# Fitting a nanobody to proteasome assembly chaperone 3

This site on proteasome assembly chaperone 3, from a flowering plant, poses a mixed chemical problem. Greasy helical surface lies beside charged side chains, a strand and an acidic loop, and a binder must make up for the water it displaces from the polar groups.

The target sequence: MESLDANFPVRHRKVSLETKGNKTEIVICSYEDHILVIATQIGAMGTILHARKEEGMSVEPTFSVSVIFGKRDEPMMIATARRLIDHISSYVPSKTLVLSLGLKDHSSETLKEIVAAVIENRLW

The starting nanobody: QLQLVESGGGLVQAGGSMRLSCAASGTISDYEVGWHRQAPGKQRELVAKILFDFITYDDSVKGRFTISRDNTKNTVYLQMNSLKVEDTAVYYCAAGNYYGSPLQYWGQGTQVTVSS

Here is the predicted structure of the unmutated complex.
């Protein structure tokens, strides 16, 4: 079976949600080697994170999250990426995550709603 | 070096409830903390874990178990309701820092036995 967008370079899905009066636009794209998730309230790139599942001898899965662009000391953004890669890797272990968070509201409530929306609209 | 001590285990009848506690020797607000269990002759398996406000449950315990955290007491709880004989296991508390290396700290475990 061909990919969902065999005639276009990227299989994708768009979702809109509103949290605490801020509209969030979410774009999920599936590439061969990674998943791209963009969540923006400001129409701009924001903080960009990369996450992957670590190969190892441990029974428990381990994950690596790094900030590619933006403020590095944002624990809730790092936790958001970790939660998403944990979920993604349970379905497609070989794919990594690129997460772009262009938010003016960095609250736990907003980040939890973004994670829930991405999972509900998954392309994996 | 973070130390974890489990308590609250014991014998309980099927259908009953029990609450486990995991007391940490230091601040746990930046840790992913969870409960694992190991039944005799089986592999250790995840039961539930919490990182900040993100919670994950194994499907076998959803709706019956609730994980919670009290950062002022550096303690994580596992409320276990509607217990089944198959929940019988040693329950371990584990914590891992979500920065850098995924080094994990483990408690010594507490026995939970569910009788029919």
């Amino acid at each position: 079976m061909e990919s969902l967008d065999a005639n276009f370079p990227v299989r994708h899905r768009k979702v809109s949600l509103e949290t605490k009066g801020n509209k969030t636009e979410i774009v999920i794209c599936s590439y061969e080697d990674h998943i791209l998730v963009i969540a923006t309230q400001i129409g701009a790139m924001g903080t960009i994170l990369h996450a992957r599942k670590e190969e190892g001898m441990s029974v428990e899965p381990t994950f690596s999250v790094s900030v590619i662009f933006g403020k590095r000391d944002e624990p809730m953004m790092i936790a958001t990426a970790r939660r998403l890669i944990d979920h993604i890797s349970s379905y497609v272990p070989s794919k990594t995550l690129v997460l772009s968070l262009g938010l003016k509201d960095h609250s736990s409530e907003t980040l939890k709603e973004i994670v829930a929306a991405v999972i509900e609209n998954r392309l994996w | 070096q973070l130390q974890l001590v489990e308590s609250g285990g014991g014998l309980v009848q099927a259908g009953g409830s029990m609450r486990l506690s995991c007391a940490a020797s230091g601040t746990i607000s930046d840790y992913e903390v969870g409960w694992h269990r190991q039944a005799p002759g089986k592999q250790r398996e995840l039961v539930a874990k919490i990182l900040f406000d993100f919670i994950t449950y194994d499907d076998s315990v959803k709706g019956r178990f609730t994980i919670s955290r009290d950062n002022t007491k550096n303690t994580v709880y596992l409320q276990m309701n509607s217990l089944k004989v198959e929940d019988t296991a040693v329950y371990y508390c584990a914590a891992g820092n979500y920065y850098g290396s995924p080094l994990q700290y483990w408690g010594q475990g507490t026995q939970v036995t569910v009788s029919s």

All structures and binding outcomes here are computed, not measured in a lab. Residues are numbered sequentially along each chain, not by an antibody scheme. Every swap is in the binder, whose three binding loops are CDR1, CDR2 and CDR3.

## 1. L51Y+D53W+F54Y+Y98D

In CDR2, Leu51 rests on target Ala79 and Arg82, Asp53 hydrogen-bonds to target Ser108, and Phe54 covers a broad helical patch. CDR3's Tyr98 lies against target Pro75 and Ile78.

This candidate should bind less avidly than the starting design. It has no reliable modelled placement, and no single swap can be blamed.

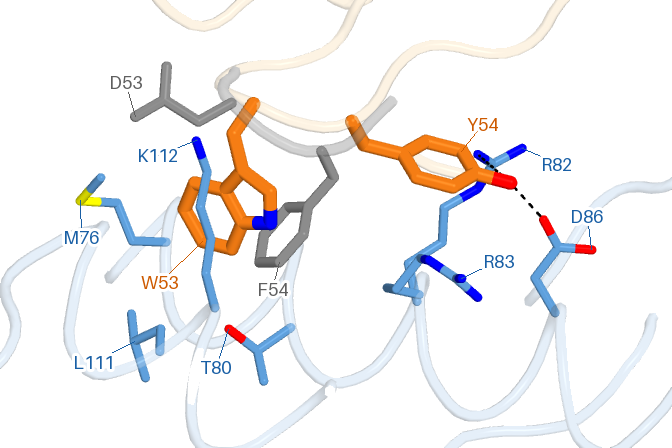
F54Y and D53W near target Met76, Arg83 and Lys112, with old side chains gray, new ones orange and target residues blue. Here and below, any dashes link polar atoms that lie close in one sampled model; the text counts only contacts that most of the models share.

## 2. P102A

Pro102 in CDR3 sits against target Thr62. Versus the starting design, the alanine variant is predicted to bind tighter, and it is carried forward.

Ala102 only grazes that threonine, so contacts don't explain the gain. Removing proline's backbone constraint may help the loop settle.

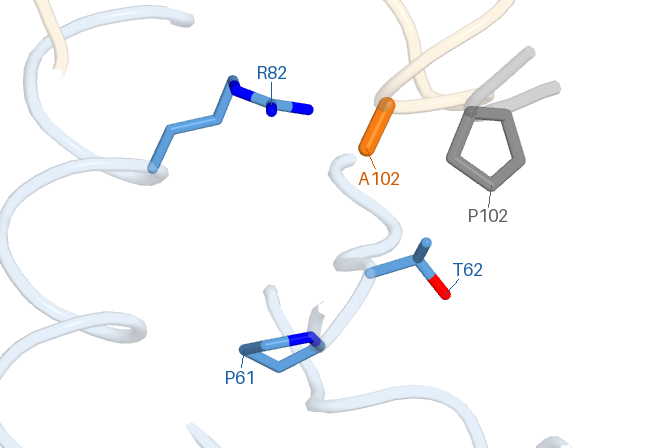
P102A beside target Pro61, Thr62 and Arg82.

## 3. D53E+Y98I+Y99A+Q104R

Asp53 touches target Ser108 and Lys112. In CDR3, Tyr98 and Tyr99 both lean on target Ile78, while Gln104 has no steady partner. Predicted binding after these swaps is better than that of the best design so far, and all four stay.

Glu53 keeps the hydrogen bond to target Ser108, Ile98 meets target Ile78, Ala79 and Arg82, and Ala99 makes little contact. Arg104 forms a salt bridge with target Glu60. That charge pairing plausibly helps, but its share cannot be separated.

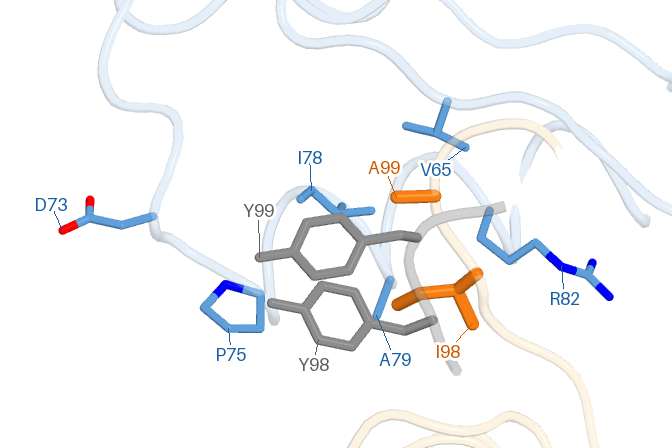
Y98I and Y99A near target Val65, Ile78, Ala79 and Arg82.

## 4. F52W

Phe52 in CDR2 covers the target's nonpolar Pro75, Met76 and Ala79. With tryptophan here, the candidate is predicted to underperform the best design so far.

Trp52 retains only the methionine contact, suggesting that its double ring is too bulky to sit flush.

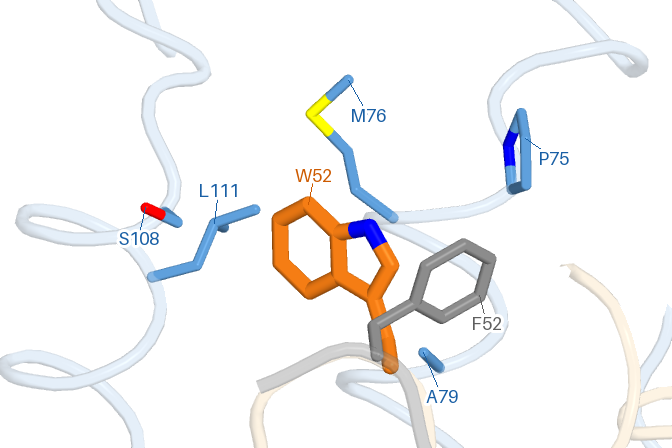
F52W beside target Pro75, Met76 and Ala79.

## 5. G100N

Gly100 in CDR3 brushes target Glu54 and the strand from Phe63 to Val65. Asparagine appears to improve modelled binding, and it is kept.

Asn100 itself only skims the strand. Elsewhere, binder Glu53 gains a salt bridge to target Lys112 and binder Ile98 reaches target Pro75, though binder Arg104 loses some packing. The benefit may be indirect, through loop shape.

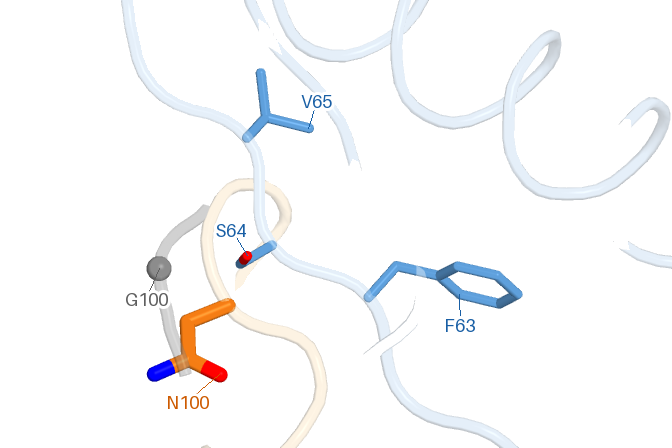
G100N alongside target Phe63, Ser64 and Val65.

## 6. L51D

Leu51 now rests on target Ala79. The binder with aspartate here is expected to bind far less avidly than the best design so far.

Asp51 still touches the alanine and even forms a salt bridge with target Arg82. Stripping water from a carboxylate beside nonpolar surface probably costs more than that pairing repays.

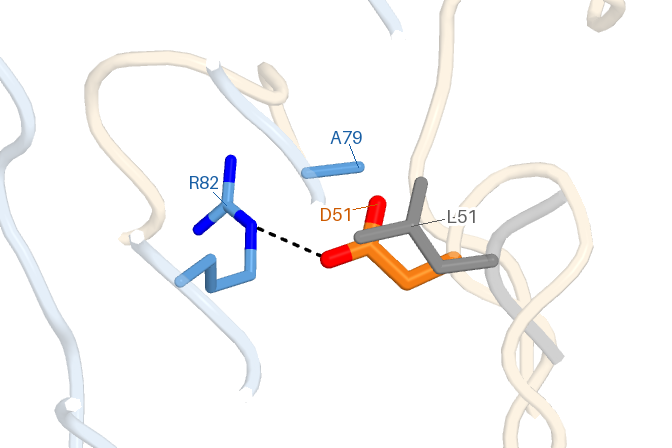
L51D next to target Ala79 and Arg82.

## 7. A99T

Ala99 makes a backbone-to-backbone hydrogen bond with target Val65. The threonine variant and the best design so far are predicted to bind about equally, so alanine stays.

Thr99 keeps the bond and adds contact with target Ile78. The backbone may matter more here than the choice between small side chains.

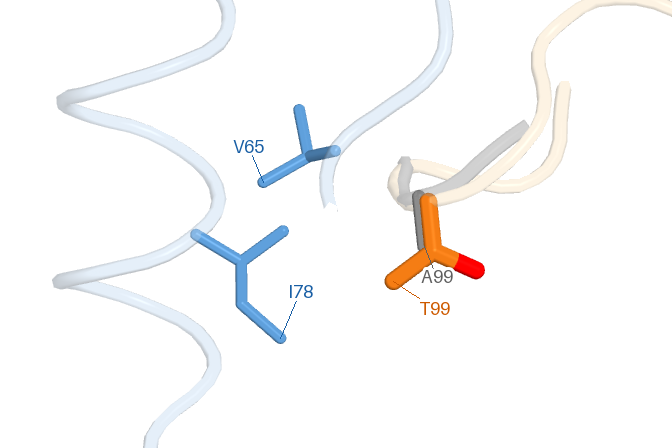
A99T with target Val65 and Ile78.

## 8. A102K

Ala102 now lies against target Thr62. Computed binding after the lysine swap is on par with that of the best design so far, which remains unchanged.

Lys102 touches target Glu54 as well as Thr62, and binder Trp106 meets target Glu60. These extra contacts bring no evident benefit.

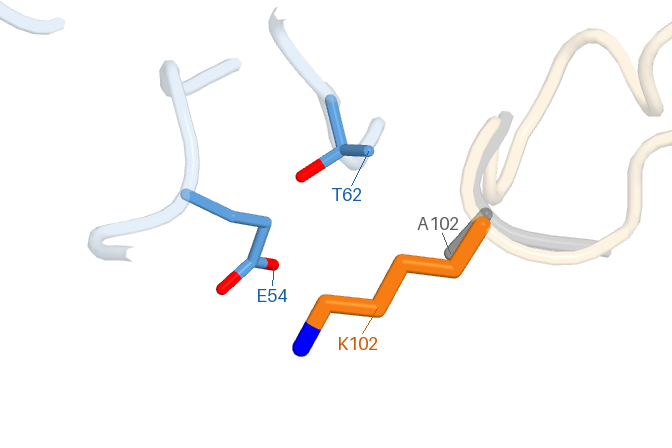
A102K near target Glu54 and Thr62.

## 9. L51H

Histidine replaces Leu51, the CDR2 neighbour of target Ala79. In the prediction, this candidate falls far short of the best design so far.

No dependable bound arrangement emerges. As with aspartate, a polar group may be a poor substitute for leucine's hydrocarbon.

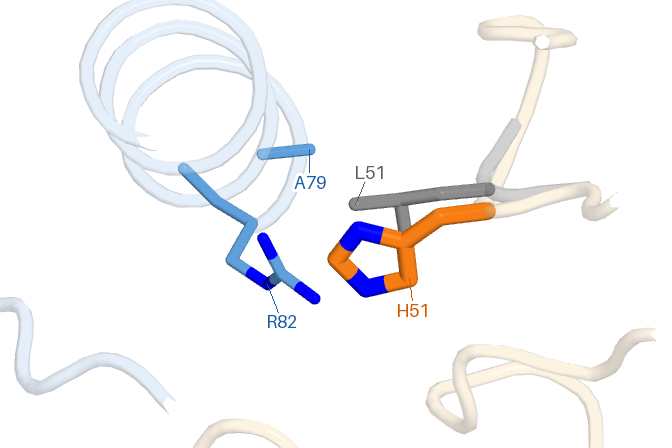
L51H with target Ala79 and Arg82.

## 10. E32H

Glu32 in CDR1 forms a salt bridge with target Arg82 but also sits near the target's negative Asp86. Histidine appears to impair predicted binding severely.

The variant cannot be placed with confidence. A mostly neutral histidine would give up the salt bridge, which probably matters more than relieving the repulsion.

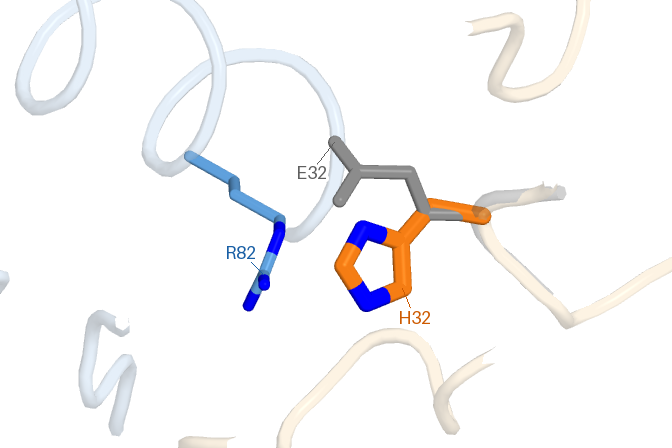
E32H beside target Arg82.

## 11. G96A

Gly96 in CDR3 has no lasting contact with the target. With alanine, the binder is expected to bind more avidly than the best design so far, and the swap is adopted.

Ala96 has no steady partner either, and binder Glu53 loses its hydrogen bond to target Ser108. Contacts offer no explanation, though alanine may stiffen the loop usefully.

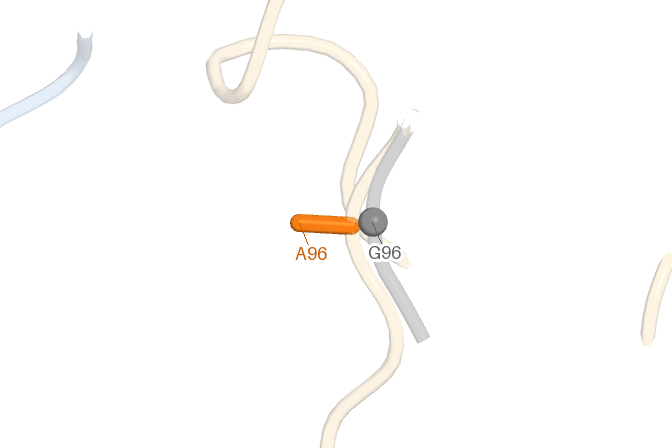
G96A, with no target residue close enough to draw.

## 12. F52V

Valine replaces Phe52 over target Pro75, Met76 and Ala79. Set against the best design so far, this variant is predicted to bind tighter, and it takes over.

Val52 keeps all those contacts. Its neighbour Glu53 reaches target Met76 and hydrogen-bonds to target Ser108 and Lys112. Together with the tryptophan result, this suggests that less bulk lets CDR2 seat better.

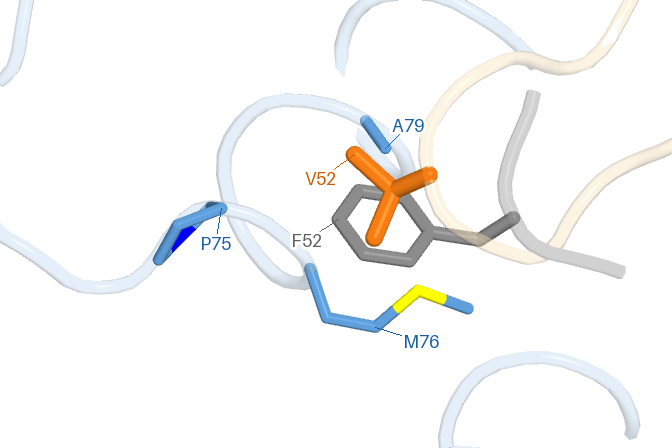
F52V against target Pro75, Met76 and Ala79.

## 13. E32Y+L51I+F54Y+S101V

Glu32 and Leu51 both meet target Arg82, Phe54 covers the helical patch, and CDR3's Ser101 hydrogen-bonds to the backbone of target Phe63. Modelled binding after these swaps is far worse than that of the best design so far.

Ile51 and Tyr54 preserve the packing, and Tyr54 adds a hydrogen bond to target Thr80. However, Tyr32 trades the salt bridge for a hydrogen bond to target Glu60, while binder Val101 and Ala99 no longer bond to the strand. These losses are plausible causes, though none is isolated.

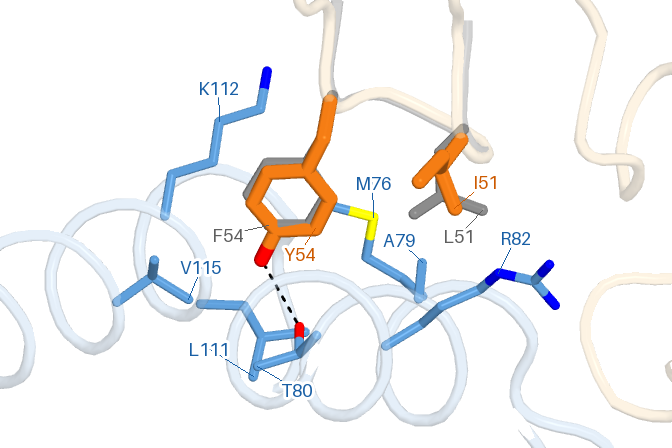
F54Y and L51I among target Met76, Ala79, Thr80 and Arg82.

## 14. K49R+L51N+I98R+R104S

CDR2's Lys49 and Leu51 sit by target Arg82, Ile98 rests on target Pro75 and Ile78, and Arg104 pairs with target Glu60. This set is predicted to trail the best design so far by a wide margin.

Its position on the target is uncertain. Losing two hydrophobic side chains and a salt bridge together could account for the drop.

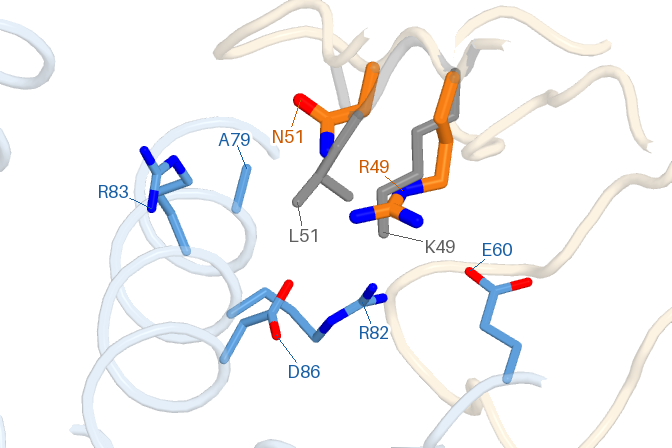
K49R and L51N, laid onto the earlier design's pose, near target Ala79, Arg82 and Asp86.

## 15. F54L

Phe54 spans target Met76, Ala79, Thr80, Arg83, Lys112 and Val115. Leucine appears to weaken computed binding, so phenylalanine stays.

Leu54 misses target Thr80 and Val115, and is probably too small to fill this space.

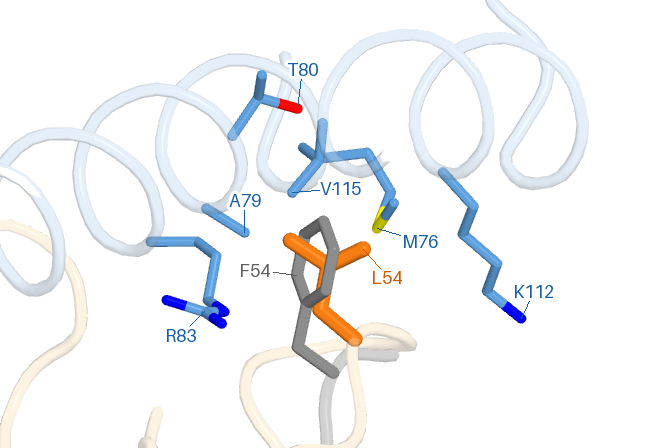
F54L amid target Met76, Thr80, Arg83 and Val115.

## 16. I98Q

Ile98 lies on target Pro75 and Ile78, with a backbone hydrogen bond to target Arg82. The binder with glutamine is expected to bind less avidly than the best design so far.

Gln98 hydrogen-bonds to the target backbone at Pro75 and Ala79, while binder framework residue His36 loses its bond to target Glu60. The new polar contacts apparently fail to replace isoleucine's greasy fit.

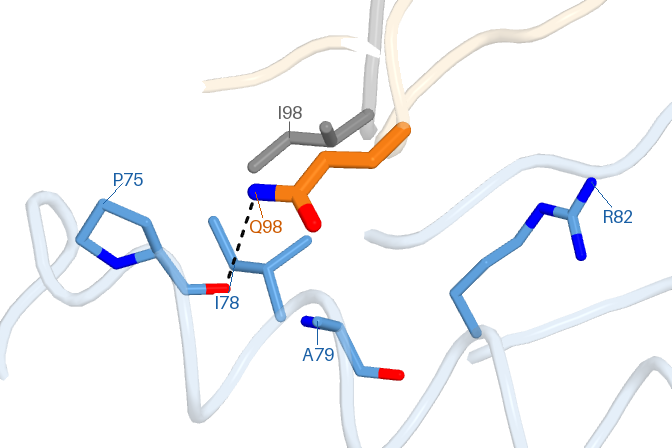
I98Q near target Pro75, Ile78, Ala79 and Arg82.

## What this target wants

The overall best is candidate 12, carrying F52V+D53E+G96A+Y98I+Y99A+G100N+P102A+Q104R. It is predicted to bind far better than the start, with a confidently modelled interface.

Its sequence: QLQLVESGGGLVQAGGSMRLSCAASGTISDYEVGWHRQAPGKQRELVAKILVEFITYDDSVKGRFTISRDNTKNTVYLQMNSLKVEDTAVYYCAAANIANSALRYWGQGTQVTVSS

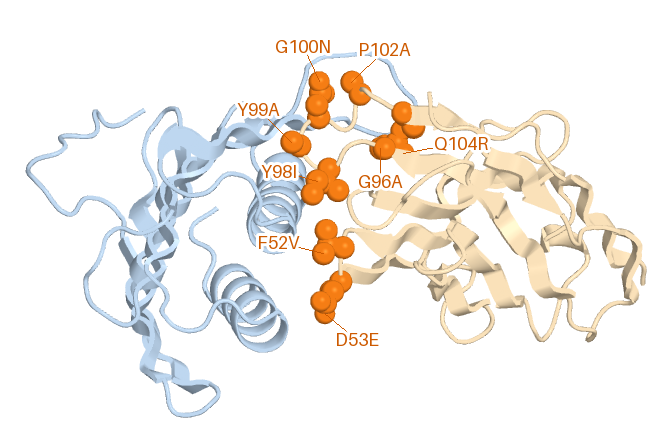
The final complex, with the target pale blue, the binder pale orange and side chains that differ from the start as orange spheres.

On the target's helices, the predictions favor hydrophobic binder residues sized to each spot: Leu51, a compact Val52, an aromatic Phe54 and Ile98. Around them, they favor binder Glu32 paired with target Arg82, binder Arg104 and His36 with target Glu60, and binder Glu53 with target Ser108.

Along the target's strand, the favored design makes backbone hydrogen bonds through binder Ala99 and Ser101. Ala96, Asn100 and Ala102 may help by shaping CDR3, and threonine at 99 or lysine at 102 is tolerated.

The predictions argue against polar residues at binder positions 51 and 98, extra bulk at 52, a smaller side chain at 54 and loss of the acid at 32. A new salt bridge or hydrogen bond is no guarantee of a gain when it displaces a good hydrophobic fit.